The binder covers a mostly helical patch on an ATP-cone domain-containing protein from Candidatus Saccharibacteria. The patch runs from a loop along one face of a helix, where charged and nonpolar side chains mix, and takes in a nearby valine and tyrosine. All structures and outcomes here come from computer models, and none has been measured in the laboratory.

Target sequence: MVDTMLVKRGGGLEAYDPAKLRSSLAAACKSVRAPEGEAETSAALAVARVERWLMGRPEVTTADIRRKAAEALVVYNPEAAYIYQQHKNIS

Starting binder, an 88-residue minibinder: SSFASFSAASFRALLRLIRALRRAGPKDPEDREIAREIERSVARFLDDGDPEQLEDDMRFFIRLLKRIVRSAGEEERRELERMFREFD

The binder meets the target with its second and third helices. Every replacement is in the binder, and each mutant is built on and compared with the template, the best design so far.

## Mutant 1

Problem: What happens when E37D and F45N are made together in helix 2?

Solution: The modelled interaction gets weaker. Binder E37 lies against target A44 and L45, while binder F45 makes no lasting contact. The mutant cannot be placed reliably on the target, and this result alone does not separate the replacements. The starting design remains the template.

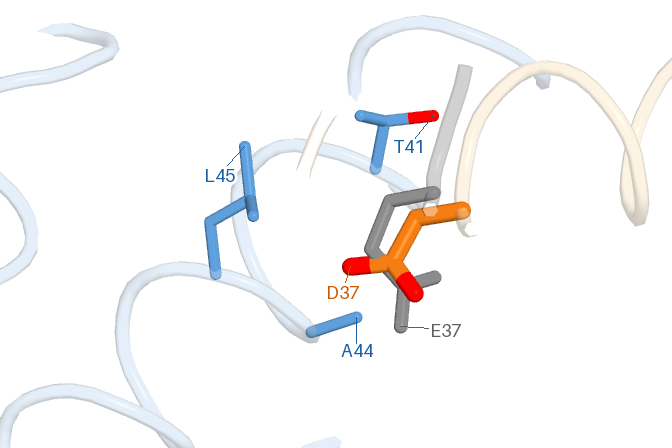
E37D is overlaid on the earlier pose near target T41, A44 and L45, with the old side chain gray, the new one orange and target residues blue. Only one of the repeated predictions is pictured each time, with dashes for its possible hydrogen bonds; the text follows the consensus of the predictions, so the two can differ.

## Mutant 2

Problem: How does the binder respond to D57I in helix 3?

Solution: The replacement weakens the modelled interaction and is dropped. Binder D57 rests on target P35 and G37 and hydrogen-bonds to the backbone of target G37 and E38. Isoleucine's side chain cannot make such bonds, which may be why this mutant finds no dependable pose.

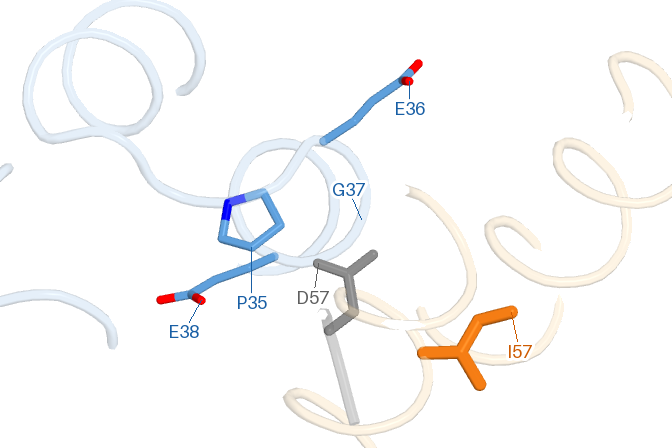
D57I is overlaid on the earlier pose beside target P35, E36, G37 and E38.

## Mutant 3

Problem: What does E37D do by itself?

Solution: The modelled interaction gets weaker, so the template stays. Aspartate keeps the charge but is a carbon shorter, probably leaving less side chain to lie against target A44 and L45. No reliable pose emerges. This replacement could account for the loss in mutant 1 without F45N.

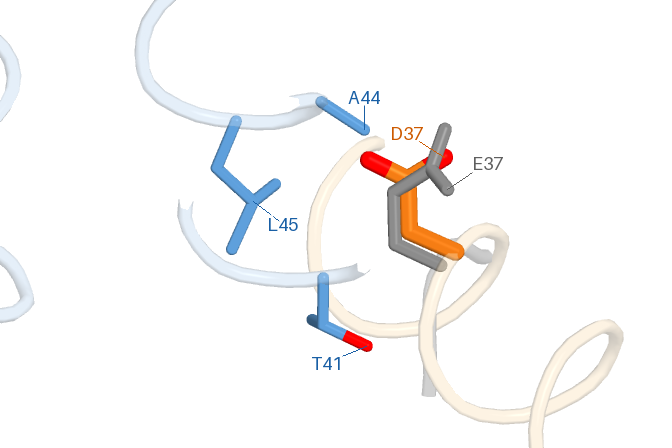
E37D is overlaid on the earlier pose near target T41, A44 and L45.

## Mutant 4

Problem: What follows from S41H in helix 2?

Solution: The modelled interaction gets stronger. Histidine keeps the serine's hydrogen bond to target T41 and also reaches target G37, so its larger polar ring seems to add contact without sacrificing the bond. Elsewhere, binder E33 trades its contact with target L45 for a salt bridge to target R52, and binder F61 settles against target T41. This mutant becomes the template.

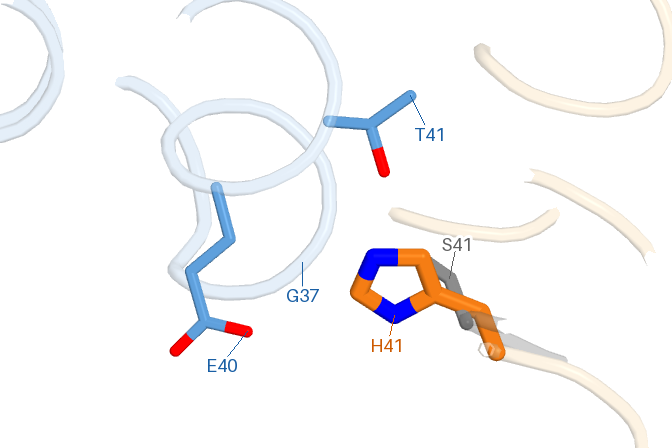
S41H is shown with target G37, E40 and T41.

## Mutant 5

Problem: How does E33L in helix 2 fare alongside D57A in helix 3?

Solution: A much weaker modelled interaction results, and neither is kept. Leucine cannot continue binder E33's salt bridge to target R52, and alanine cannot make binder D57's hydrogen bonds to the target backbone. Either loss could matter, and the mutant's placement is too uncertain to show which.

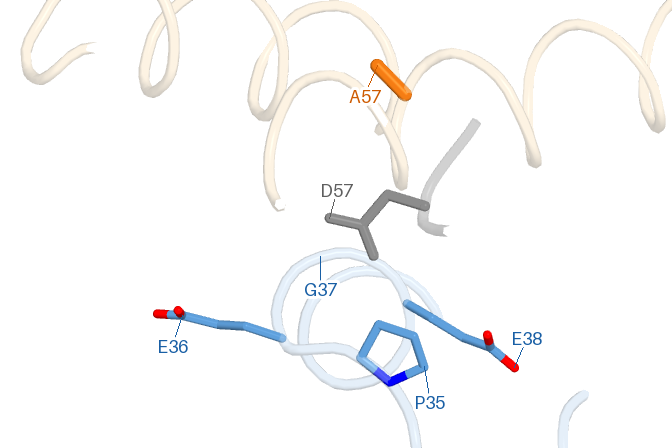
D57A is overlaid on the earlier pose beside target P35, E36, G37 and E38.

## Mutant 6

Problem: What is the effect of R36E in helix 2 with Q53H in helix 3?

Solution: The modelled interaction stays about the same. Binder position 36 has no lasting contact with either charge. Binder Q53 only grazes target E36, whereas histidine lies against target E36 and G37.

The binder also shifts. Its E37 leaves target A44 for a salt bridge with target R49, its I34 moves from target L45 to V75, and its E30 loses a hydrogen bond to target Y76. Gains and losses appear to cancel, and the template is unchanged.

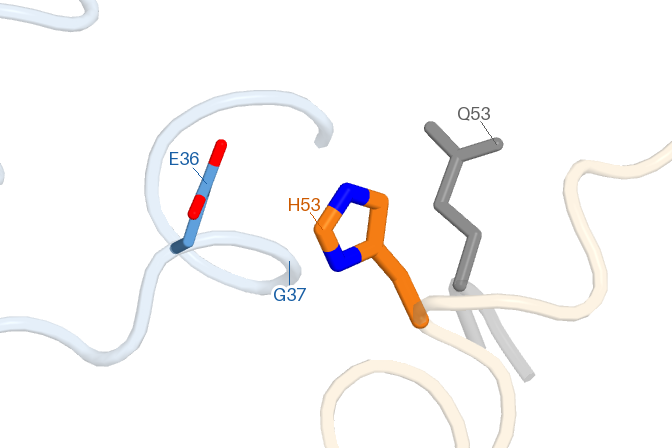
Q53H is shown by target E36 and G37, with the old binder overlaid on the new pose.

## Mutant 7

Problem: What if Q53H is paired with F60L, both in helix 3?

Solution: The modelled interaction gets far weaker, and the pair is set aside. Binder F60 lies against target E38 and T41, and leucine offers a smaller surface than that flat ring. With no trustworthy pose, the cause is uncertain. Q53H is tolerated in mutant 6, which casts suspicion on F60L without proving it responsible.

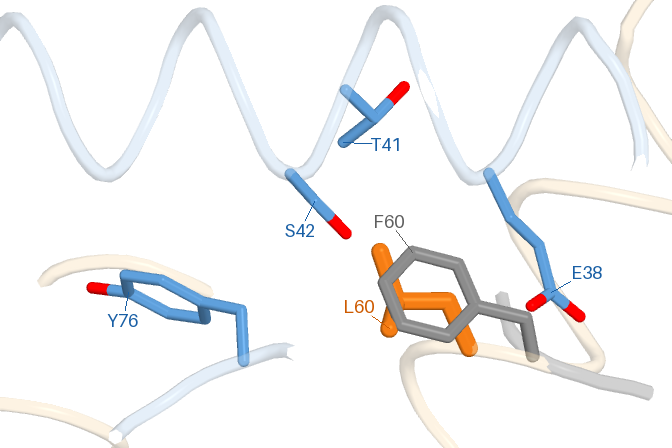
F60L is shown with target E38, T41, S42 and Y76.

## Mutant 8

Problem: Where do L54I and D57I, both in helix 3, take the design?

Solution: They make the modelled interaction much weaker and are discarded. Binder L54 has no regular target contact, while D57I again removes the hydrogen bonds to the backbone of target G37 and E38. Isoleucine also suits helices less well than leucine, so L54I might act through the fold. No clear pose is available to check this.

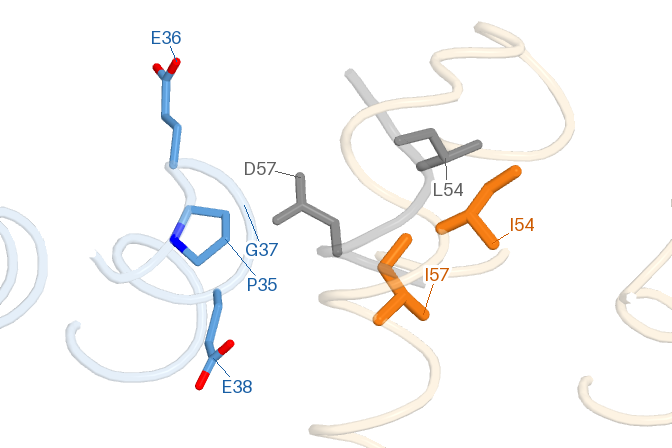
D57I and L54I are shown with target P35, E36, G37 and E38.

## Mutant 9

Problem: What does E37D do now that the template carries H41?

Solution: Once more the modelled interaction gets weaker, and the template stays. Binder E37 sits against target A44 and L45, but in a shifted pose the aspartate only brushes target L45, A48, R49 and Y76. Binder H41 and E30 lose their hydrogen bonds to target T41 and Y76, respectively. New contacts, such as binder F60 with target S42, apparently do not compensate. Reach seems to matter at position 37.

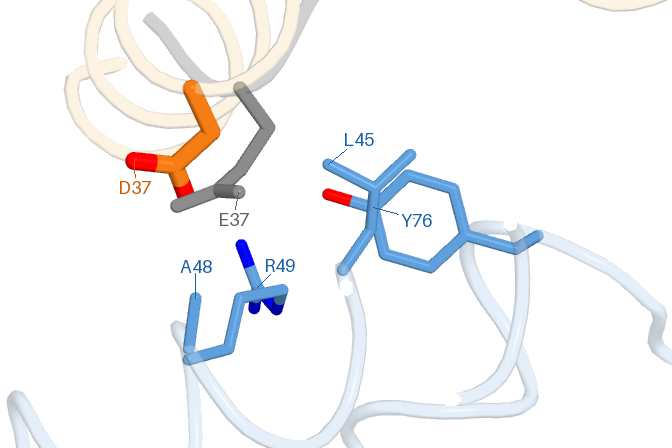
E37D is shown near target L45, A48, R49 and Y76, with the old binder overlaid on the new pose.

## Mutant 10

Problem: What comes of E33W in helix 2 plus D57H in helix 3?

Solution: The modelled interaction weakens sharply, so neither goes forward. Bulky rings replace the binder acids that engage target R52 and the backbone of target G37 and E38. Lost polar contacts or crowding could be responsible, but the mutant has no settled pose to examine.

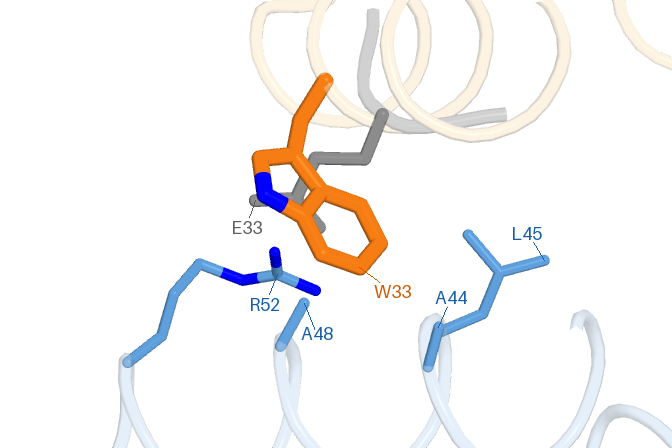
E33W is overlaid on the earlier pose near target A44, L45, A48 and R52.

## Mutant 11

Problem: How do E30D and E33L, both in helix 2, affect the design?

Solution: Together they give a weaker modelled interaction and are not kept. Binder E30 forms a salt bridge with target R49 and a hydrogen bond with target Y76, whereas the shorter aspartate pairs with target R52 instead. Binder L33 gives up its predecessor's bridge to target R52 and rests on target L45. Binder R67 is no longer close to the like charge of target R49, but that relief seems too small to offset the lost polar contacts.

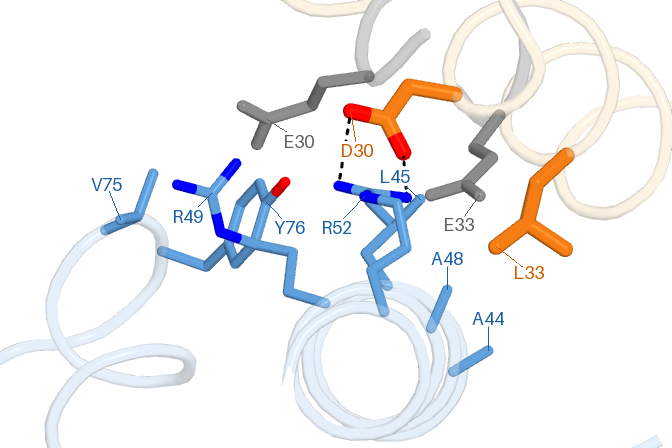
E30D and E33L are shown with target residues including L45, R49, R52 and Y76.

## Mutant 12

Problem: What results from E30Q in helix 2 with F60H in helix 3?

Solution: The modelled interaction becomes far weaker, and the template stands. Glutamine lacks the charge for binder E30's salt bridge with target R49. Histidine puts a smaller, more polar ring where binder F60 meets target E38 and T41. Both are plausible causes, and the pose is too doubtful to distinguish them.

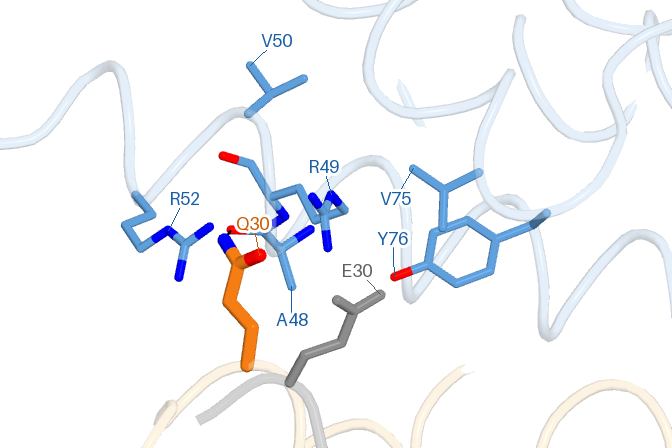
E30Q is shown with target residues including R49, R52 and Y76.

## Mutant 13

Problem: How does the binder take R44L in helix 2 and F61M in helix 3?

Solution: Its modelled interaction gets much weaker, and both are dropped. Binder R44 forms a salt bridge with target E40, while leucine makes no lasting contact. Binder F61 presses on target T41, but the flexible methionine only skims target T41 and L45. The binder shifts and its E37 gains a bridge to target R49, which apparently cannot make up for the losses.

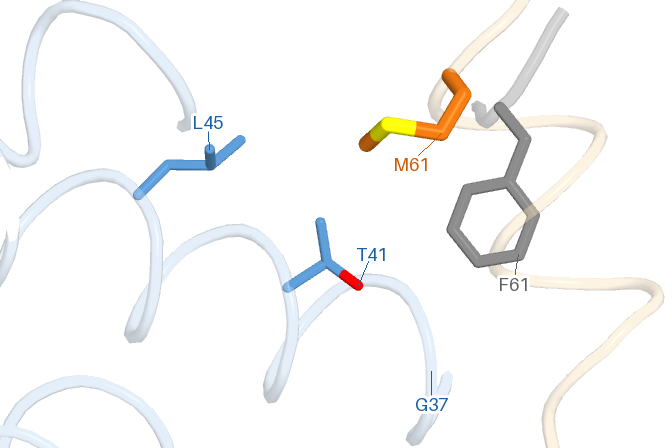
F61M is shown with target G37, T41 and L45.

## Mutant 14

Problem: What happens when D57I is combined with L64V in helix 3?

Solution: The modelled interaction gets stronger, and this mutant becomes the template. Binder I57 loses the aspartate's backbone hydrogen bonds but still rests on target G37. Binder V64, like the leucine before it, touches target Y76.

The pose shifts, taking binder I34 from target L45 to V75 and Y76, and binder E37 from target A44 to R49, while binder E30 loses its hydrogen bond to target Y76. The smaller valine may let the binder settle in a way that suits I57. That is an inference: L64V is not tested alone, D57I fares poorly in mutants 2 and 8, and similar shifts bring no gain in mutants 6 and 13.

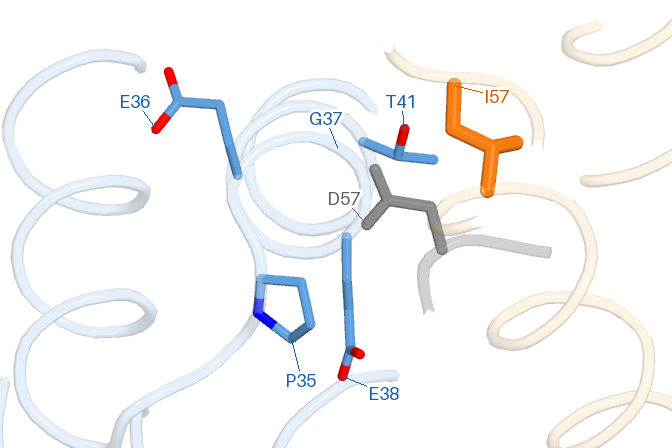
D57I is shown with target P35, E36, G37, E38 and T41.

## Mutant 15

Problem: What do E37Y in helix 2 and I57L in helix 3 do?

Solution: They leave the modelled interaction far weaker and are not retained. In this template, binder E37 forms salt bridges with target R49 and R52 and a hydrogen bond with target Y76. Uncharged tyrosine cannot supply those bridges, which is the likelier cause. I57L also changes the shape facing target G37, and without a reliable pose it cannot be excluded.

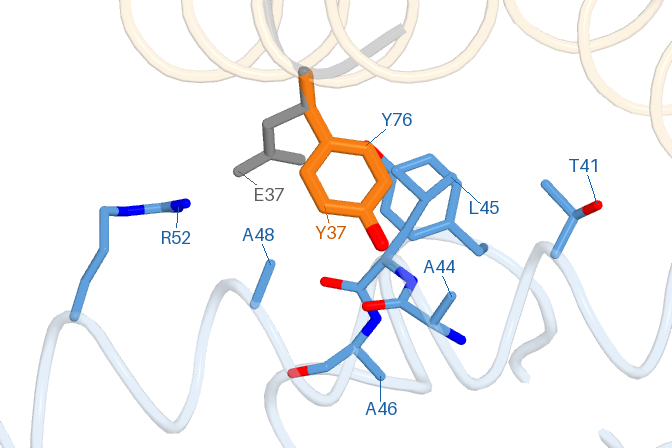
E37Y is overlaid on the earlier pose near target residues including L45, R52 and Y76.

## Mutant 16

Problem: What is the outcome of I38V with F45L, both in helix 2?

Solution: A stronger modelled interaction makes this the new template. Binder position 38 just grazes target Y76 before and after, and binder position 45 has no lasting target contact. Binder F60 gains contact with target L45, while binder H41 stops resting on target T41. The replaced residues' contacts do not explain the gain, though smaller side chains may let the binder's helices adjust.

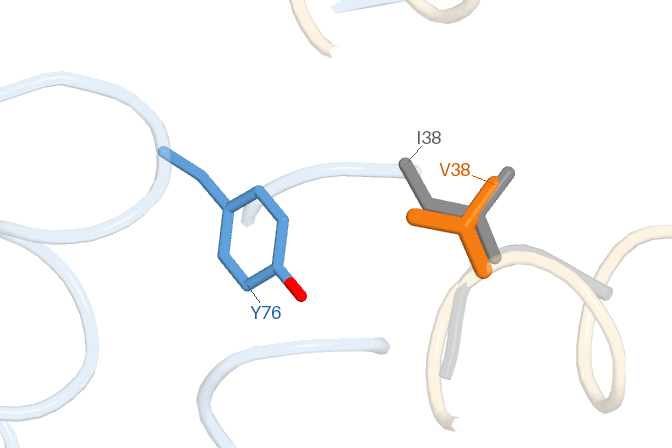
I38V is shown beside target Y76.

## What the target wants

Mutant 16 is the best design overall, carrying I38V, S41H, F45L, D57I and L64V. Its modelled interaction is far stronger than the starting design's, and its interface is predicted with confidence.

Final sequence: SSFASFSAASFRALLRLIRALRRAGPKDPEDREIAREVERHVARLLDDGDPEQLEDIMRFFIRVLKRIVRSAGEEERRELERMFREFD

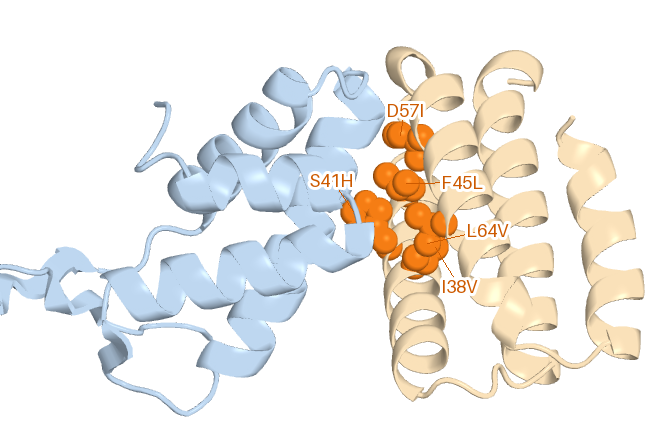
The final complex shows the target in pale blue and the binder in pale orange, with side chains that differ from the start as orange spheres.

The predictions favor glutamates on helix 2 facing the target's arginines. Binder E30 pairs with target R49, binder E33 with target R52, and binder E37 with both while hydrogen-bonding to target Y76. Histidine is favored over serine at binder position 41, where it ends up against target L45.

Nonpolar side chains suit the neighboring surface. Binder F60 spans target E38, T41, S42, L45 and Y76, and binder F61 meets target T41. Binder I34 covers target V75 and Y76, with binder V64 also against that tyrosine.

At one end, binder Q53, D56 and I57 gather around target G37, with D56 bonding to its backbone and binder R63 pairing with target E38. At the other, binder R67 hydrogen-bonds to the backbone of target V75.

The predictions disfavor shortening binder E37. They also caution against removing the charges at binder positions 30, 33 and 37 or replacing the phenylalanines at 60 and 61, although that evidence comes from paired replacements. Binder position 57 depends on context: isoleucine is favored there only in designs that also carry valine at 64.